Redesigning a minibinder for a phage gp6-like head-tail connector protein

The target was a phage gp6-like head-tail connector protein from Peptostreptococcaceae.

Target sequence: MLDRIKDFIKFLGYKIKDVDNSLIDYILGNETDRLKNDINQTEIPEKLEFLLIERVVSAFFNMKISTNSLGDDFSFEESVKLIKMGDTSYDFGDVSSQKDMFVNYINSLGKGSDYICYRKFKW

Starting binder sequence: SRKRRLQRKLARHVKRGRRKIRKAAEAYWAAGGTSKKYIIRFKRTFLRFLRRTYILQKQIAAQ

The two are predicted to dock like this:
Amino acid sequence: MLDRIKDFIKFLGYKIKDVDNSLIDYILGNETDRLKNDINQTEIPEKLEFLLIERVVSAFFNMKISTNSLGDDFSFEESVKLIKMGDTSYDFGDVSSQKDMFVNYINSLGKGSDYICYRKFKW
Amino acid sequence: SRKRRLQRKLARHVKRGRRKIRKAAEAYWAAGGTSKKYIIRFKRTFLRFLRRTYILQKQIAAQ
Repeated sequence: MLDRIKDFIKFLGYKIKDVDNSLIDYILGNETDRLKNDINQTEIPEKLEFLLIERVVSAFFNMKISTNSLGDDFSFEESVKLIKMGDTSYDFGDVSSQKDMFVNYINSLGKGSDYICYRKFKW
Repeated sequence: SRKRRLQRKLARHVKRGRRKIRKAAEAYWAAGGTSKKYIIRFKRTFLRFLRRTYILQKQIAAQ
């Protein structure tokens, strides 16, 4: 689980620092408990594992955004150059627009009611 | 109104994009979690999604 969360964070363009590892672990524990609460179960079904990954990634990036901790290293331009997306020209707008698009995507993660069919009623 | 239609189009685009990004991540893990080809596929999928999101958001803002 933790390795897949880190993979997803890296794929979105963030370079994980040593200090981030304990933060990710802490968030994973919290989001695991929260999802167990949402479904009233002691274990998370395999089919909900990607939902958990999305929730952890969303919480991680929201914390980085709220503390201004993303830094200048977080840029789509390096990823575009590395993967050669056609010509070198692309139109994401300025840095502020790129950040807004990323924030909108991050806040879309983990949304919805896909967990409802796994929910057990309380005793 | 045109703004409402564009907002619904954006919502569908976001839902579809989350699924495509999920599938790209799952393909990477299914291939053993070390393939540079699948990393590039994921990043391409994600950046293409963001560019289309930007275009739609600009169109909505112009209303």

All structures and changes in binding described here were predicted by computer, and none was measured.

1. The consequence of F42V was stronger predicted binding. Phe42, on the binder's second helix, had rested against the target's Phe8, Phe11 and Leu12. Valine kept only Phe11, but nearby the binder's Lys43 gained contact with target Phe11, and its Arg44 with target Ile83. A smaller hydrophobic side chain may have let this stretch of helix settle more comfortably. The design became the current lead.

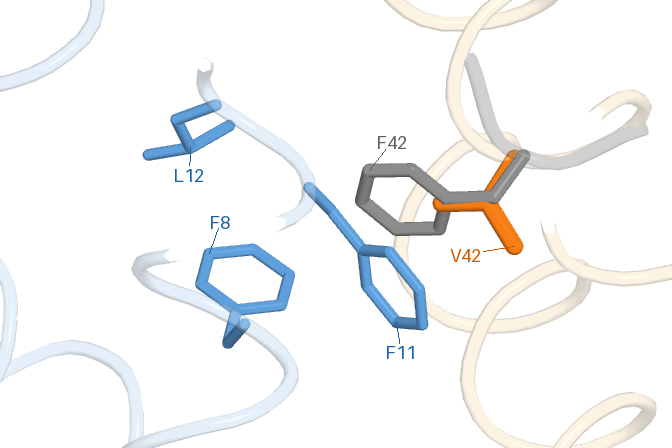
F42V beside target Phe8, Phe11 and Leu12, with the old side chain in gray, the new one in orange and target residues in blue. Only one of the repeated predictions is pictured each time, with dashes for its possible hydrogen bonds; the text goes by what most predictions agree on, which may be fewer bonds.

2. After L47W, predicted binding fell sharply. Leu47, on the second helix, had nestled among the target's Phe76, Ser79, Val80, Ile83 and Phe92. Tryptophan reached only Ile83, and the binder's Arg18, Tyr28 and Ile39 each lost a contact too. The rigid double ring was probably too large for this mostly hydrophobic pocket. Leucine stayed.

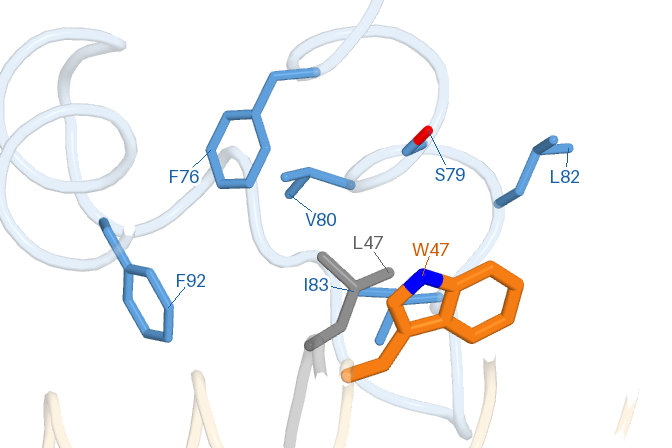
L47W with target Phe76, Ser79, Val80, Ile83 and Phe92.

3. For F49W, the prediction was reduced binding. Both rings lay against the target's Tyr105, so the larger one found no new partner. Elsewhere, binder Arg48 picked up target Met85, while binder Arg18 lost target Leu109 and binder Ile39 lost target Phe11. The extra bulk may have nudged the binder out of its preferred position, and the substitution was dropped.

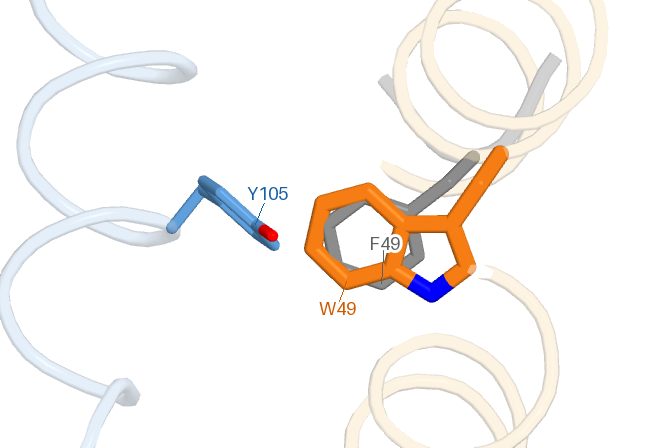
F49W next to target Tyr105.

4. With R51Q, the computed change in binding was an increase. In the current lead, Arg51 on the second helix only grazed the target's Ser89, Tyr90 and Phe92. Glutamine settled against the loop residues Tyr90 and Asp91 and made a hydrogen bond to the Asp91 backbone. Its shorter, neutral side chain apparently placed a polar group where the loop could use it. The current lead now carried F42V/R51Q.

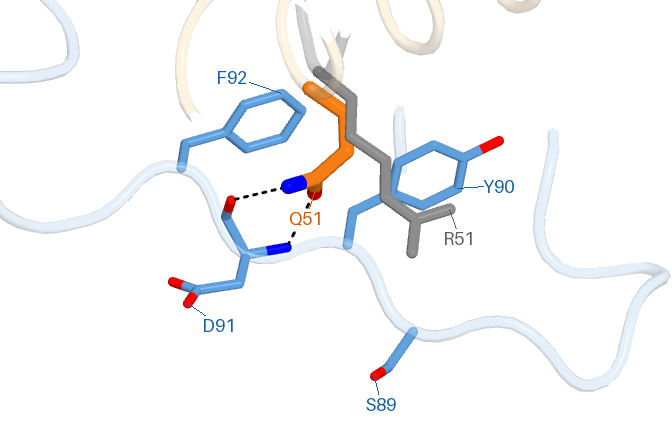
R51Q with target Ser89, Tyr90, Asp91 and Phe92.

5. When I40L/L47A was made, modelled affinity dropped steeply. Binder Ile40 had merely brushed the target's Leu82 and Ile83, and leucine there held no lasting contact. Ala47 kept target Ser79 and Ile83 but lost Phe76, Val80 and Phe92. Emptying that pocket seems the likelier cause, though the pairing prevents a firm assignment. Together with the tryptophan result, it suggested that position 47 needs a medium-sized hydrophobic residue. Neither substitution was kept.

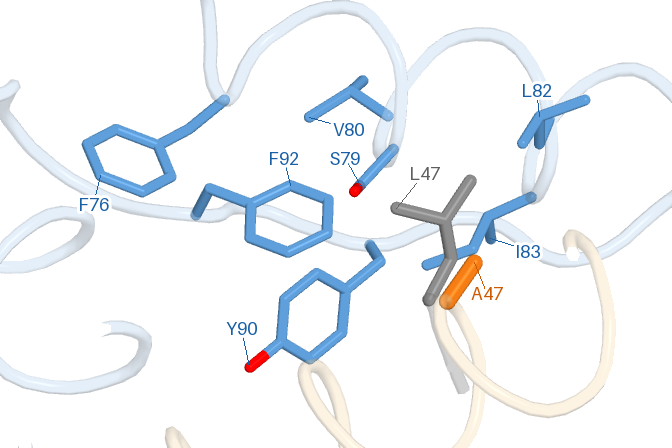
L47A with target Phe76, Ser79, Val80, Ile83 and Phe92.

6. R18Q/R44Q left the binder predicted to bind less tightly than the current lead. Arg18, on the first helix, had formed a salt bridge with the target's Glu54, hydrogen-bonded to the Ser108 backbone and touched Leu109. Glutamine still bonded to Ser108, even adding a bond to its side chain, but gave up Glu54 and Leu109. Position 44 contacted target Ile83 either way. The lost charge pair is thus the more plausible explanation, although it was not tested alone. Both arginines stayed.

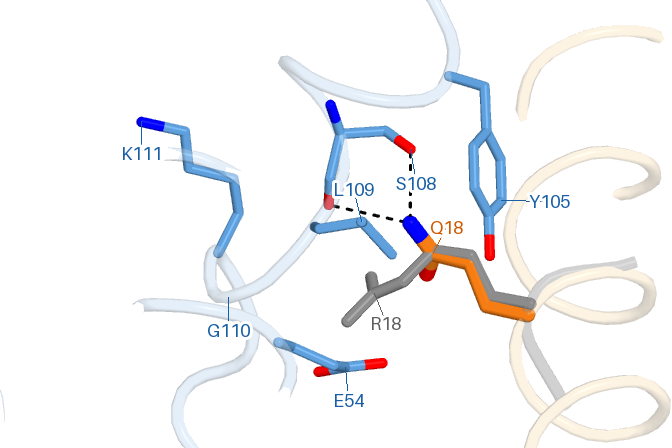
R18Q with target Glu54, Ser108, Leu109 and Lys111.

7. Y28L resulted in weaker predicted binding. Tyr28, on the first helix, had spanned the target's Asp7 and Phe11, whereas leucine reached only Phe11. The binder's Ala25 also lost target Phe8, its Ile39 lost Phe11, and contacts shifted around target Ile83. A long aromatic side chain with a polar tip probably suits this boundary between charged and hydrophobic surface. Tyrosine was retained.

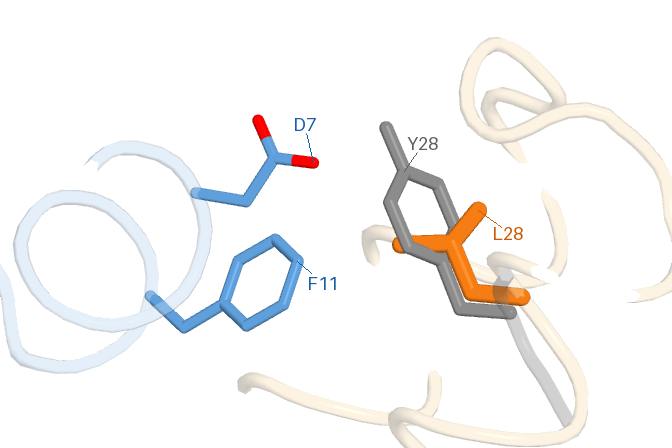
Y28L beside target Asp7 and Phe11.

8. Binding after V42N was predicted to be much poorer. Val42 had leaned on the target's Phe11, but with asparagine the binder could not be placed reliably, so there were no new contacts to interpret. Since both phenylalanine and valine had been accommodated here, a reasonable inference is that the site needs hydrophobic character, and that small size is not enough. Val42 remained.

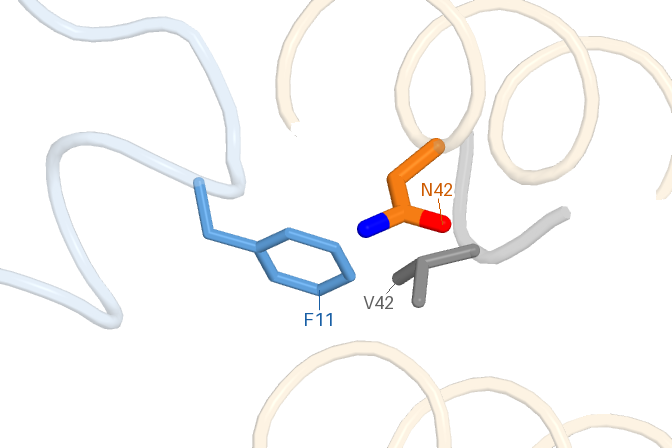
V42N next to target Phe11.

9. The prediction for A25S/I40M was diminished binding. Ala25, on the first helix, had sat against the target's Phe8, while serine only skimmed Phe8, Phe11 and Phe50. Met40 made firmer contact with target Leu82 and Ile83 than isoleucine had, yet the pair still lost ground. A hydroxyl group among three aromatic rings may have been unfavorable, but the two effects could not be separated. Both substitutions were discarded.

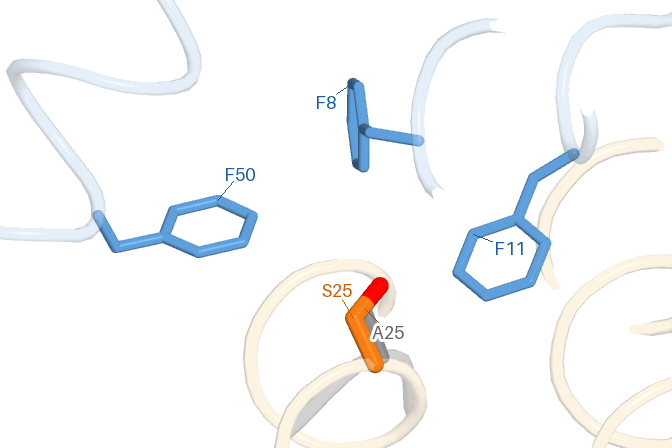
A25S with target Phe8, Phe11 and Phe50.

10. For F46V/R48Y, the computed change in binding was a large decrease. Phe46, on the second helix, had contacted the target's Leu12, Phe102 and Tyr105, and valine kept just Leu12. Tyr48 failed to hold the contact that Arg48 had made with target Tyr90. Binder Arg18 also came away from target Ser108 and Leu109. New contacts from binder Leu50 to target Tyr105 and binder Gln57 to target Asn104 evidently did not compensate. Either substitution could have contributed, and neither was carried forward.

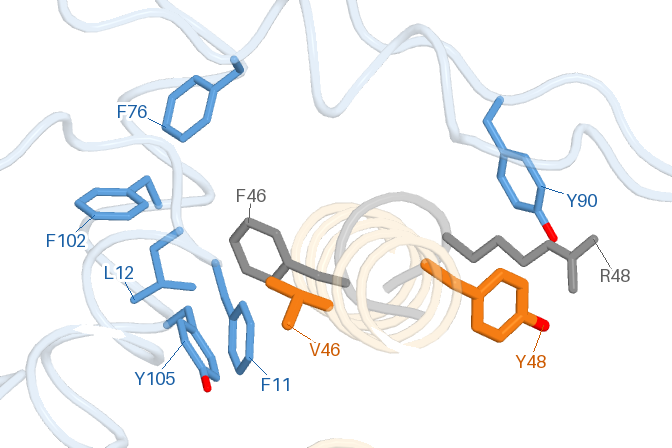
F46V/R48Y with target Leu12, Tyr90, Phe102 and Tyr105.

11. Once I40A/Y54W was introduced, predicted affinity fell a long way. Binder position 40 was peripheral before and after. Tyr54, toward the end of the second helix, had covered the target's Asp91, Phe92, Gly93, Ser97 and Met101. Tryptophan kept the last three and hydrogen-bonded to the Asp91 backbone, but lost Phe92. The wider ring may have fitted the loop poorly, though a contribution from I40A could not be excluded. The current lead stood.

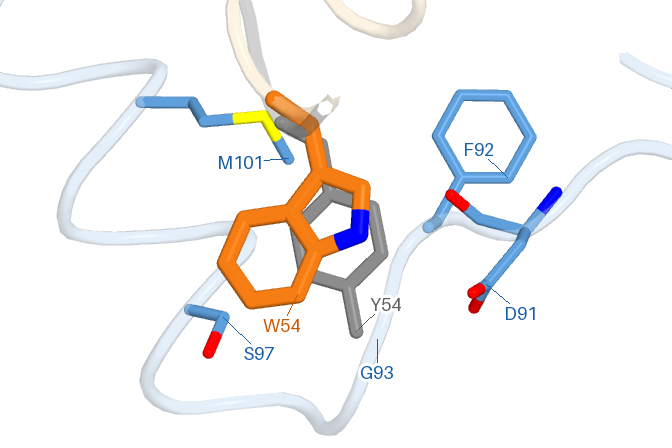
Y54W with target Asp91, Phe92, Gly93, Ser97 and Met101.

12. V14I left the binder about as strong as the current lead in the prediction. Valine and isoleucine alike made only glancing contact with the target's Asn104 and Ser108. At this edge of the first helix, one more carbon seemingly had little to engage. Valine was kept.

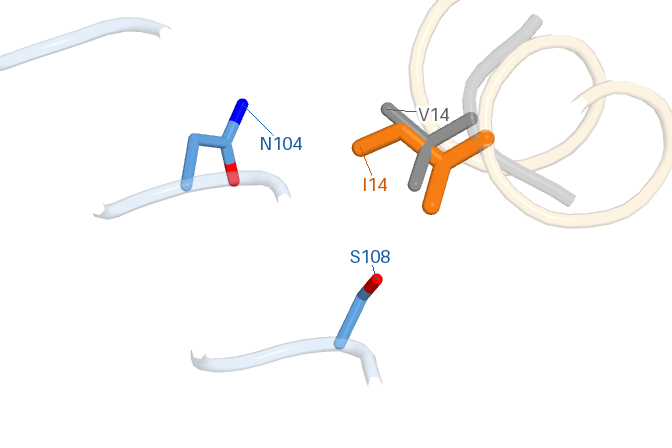
V14I near target Asn104 and Ser108.

13. The effect of K43T was a loss of predicted binding. In the current lead, Lys43 on the second helix hydrogen-bonded to the target's Lys10 backbone and to Ser79, while resting on Ser79 and Leu82. Threonine kept that packing and added Ile83, but made neither hydrogen bond. It was presumably too short to bridge the two polar sites. Lysine stayed.

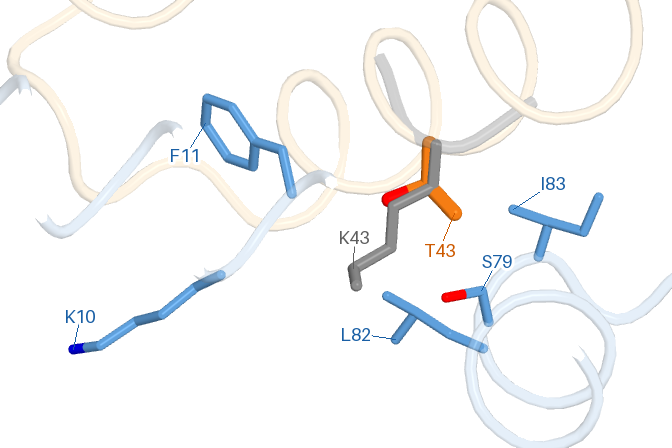
K43T with target Lys10, Ser79, Leu82 and Ile83.

14. After F49G, modelled binding was far weaker. Removing the side chain ended position 49's contact with the target's Tyr105, although binder Leu50 now touched that ring. Binder Arg18 lost its packing against target Ser108 and Leu109, and binder Ala25 lost target Phe8. Glycine also tends to destabilize helices, which may have added to the cost. With tryptophan disfavored too, phenylalanine looked like a good size for the site and was retained.

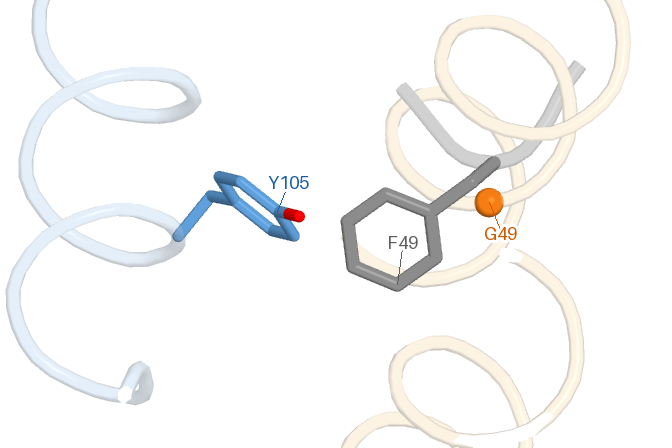
F49G next to target Tyr105.

15. For L50A, the prediction was greatly reduced binding. Leu50, on the second helix, had reached the target's Phe76, Phe92 and Met101, and alanine reached only Met101. Binder Leu47 lost target Phe76 as well. The two leucines appeared to fill a shared hydrophobic patch, where shortening one probably left a gap and loosened the other. The substitution was not adopted.

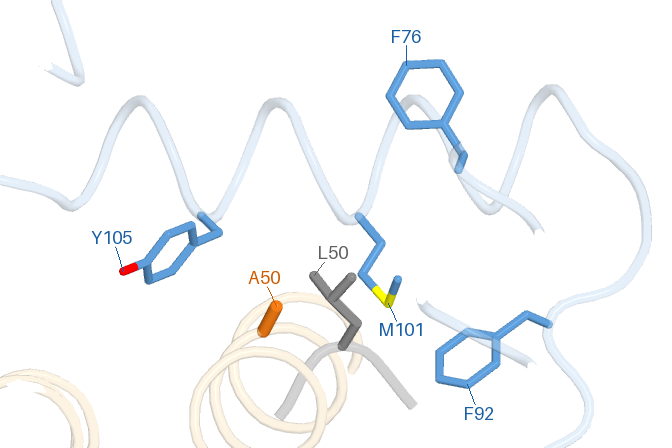
L50A with target Phe76, Phe92 and Met101.

16. With A25L/I39E, computed binding increased. Where Ala25 had met only the target's Phe8, leucine engaged Phe8, Phe11 and Phe50. Glu39, on the second helix, lay against target Phe11 as isoleucine had. Binder Arg48 gained a hydrogen bond to target Tyr90, while binder Trp29 lost some packing against target Asp7. Better filling of the aromatic cluster is an appealing explanation, but neither substitution was tested alone. Both joined F42V/R51Q in the current lead.

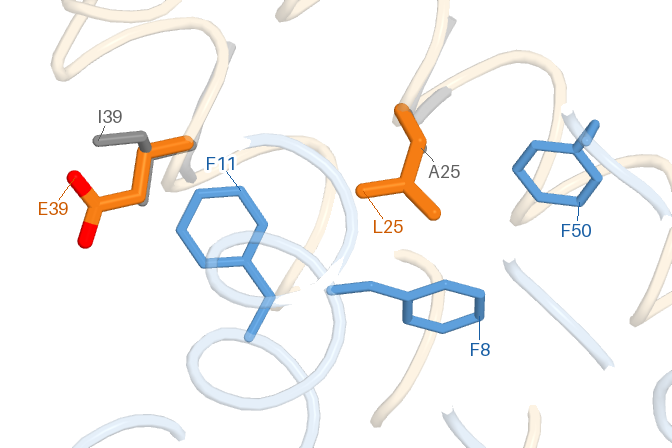
A25L/I39E with target Phe8, Phe11 and Phe50.

17. When W29E was made, predicted affinity declined sharply. Trp29, on the first helix, had lain against the target's Arg4, Phe50 and Ile53 and hydrogen-bonded to Asp7. Glutamate formed a salt bridge with Arg4 but lost the other three partners. The charge pair apparently could not replace a broad ring that offered both hydrophobic surface and a hydrogen-bond donor. Tryptophan stayed.

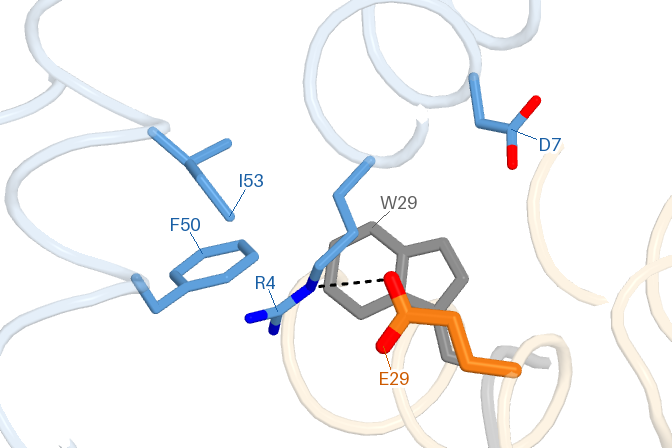
W29E with target Arg4, Asp7, Phe50 and Ile53.

18. E39S/F49M made the binder a weaker predicted partner than the current lead. Ser39 still touched the target's Phe11 and Met49 still touched Tyr105, so the direct contacts did not explain the result. Farther away, binder Tyr28 lost target Asp7, and binder Leu47 lost target Phe76 and Ser79. A preference for phenylalanine at position 49 would fit the tryptophan and glycine results, but E39S may also have mattered. Neither was kept.

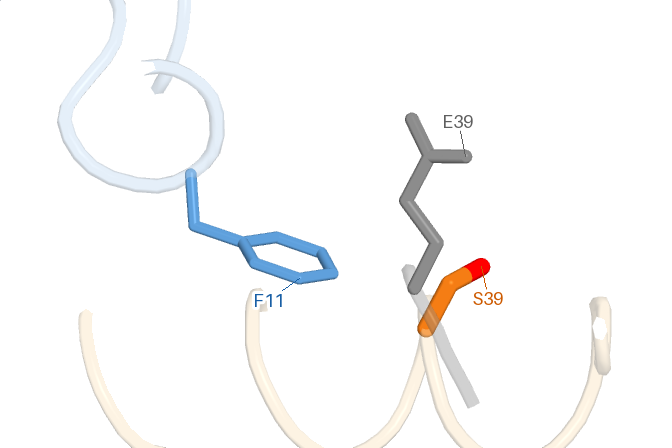
E39S beside target Phe11.

The best design overall was design 16, which carried A25L/I39E/F42V/R51Q. It was predicted to bind far better than the starting binder, and its interface was modelled with confidence.

Final binder sequence: SRKRRLQRKLARHVKRGRRKIRKALEAYWAAGGTSKKYEIRVKRTFLRFLQRTYILQKQIAAQ

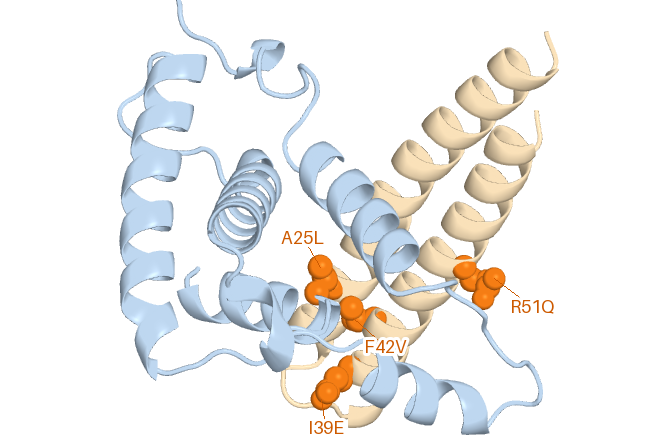
The whole final complex, with the target in pale blue, the binder in pale orange and the side chains that differ from the start as orange spheres.

For this target, the predictions favored closely fitted hydrophobic side chains on both binder helices. On the first, Trp29 covered target Phe50 and Ile53, Tyr28 spanned target Asp7 and Phe11, and Leu25 sat among target Phe8, Phe11 and Phe50. On the second, position 42 did best with a small hydrophobic residue against target Phe11, while Leu47 and Leu50 filled the patch around target Phe76 and Phe92. Phenylalanine was preferred at position 49, against target Tyr105. Phe46 and Tyr54 also looked worth keeping, although the evidence for them, as for Leu25, came from paired substitutions.

The favored polar residues were those that could reach a specific partner: binder Gln51 to the target's Asp91 backbone, binder Lys43 to target Ser79 and the Lys10 backbone in the models that showed those bonds, and probably binder Arg18 to target Glu54. Position 14 was indifferent to a conservative change, while the needs of positions 39 and 40 stayed unresolved. The predictions argued against tryptophan at positions 47 and 49, against cutting back the side chains at 49 and 50, against asparagine at 42, and against trading the ring of Trp29 for a salt bridge.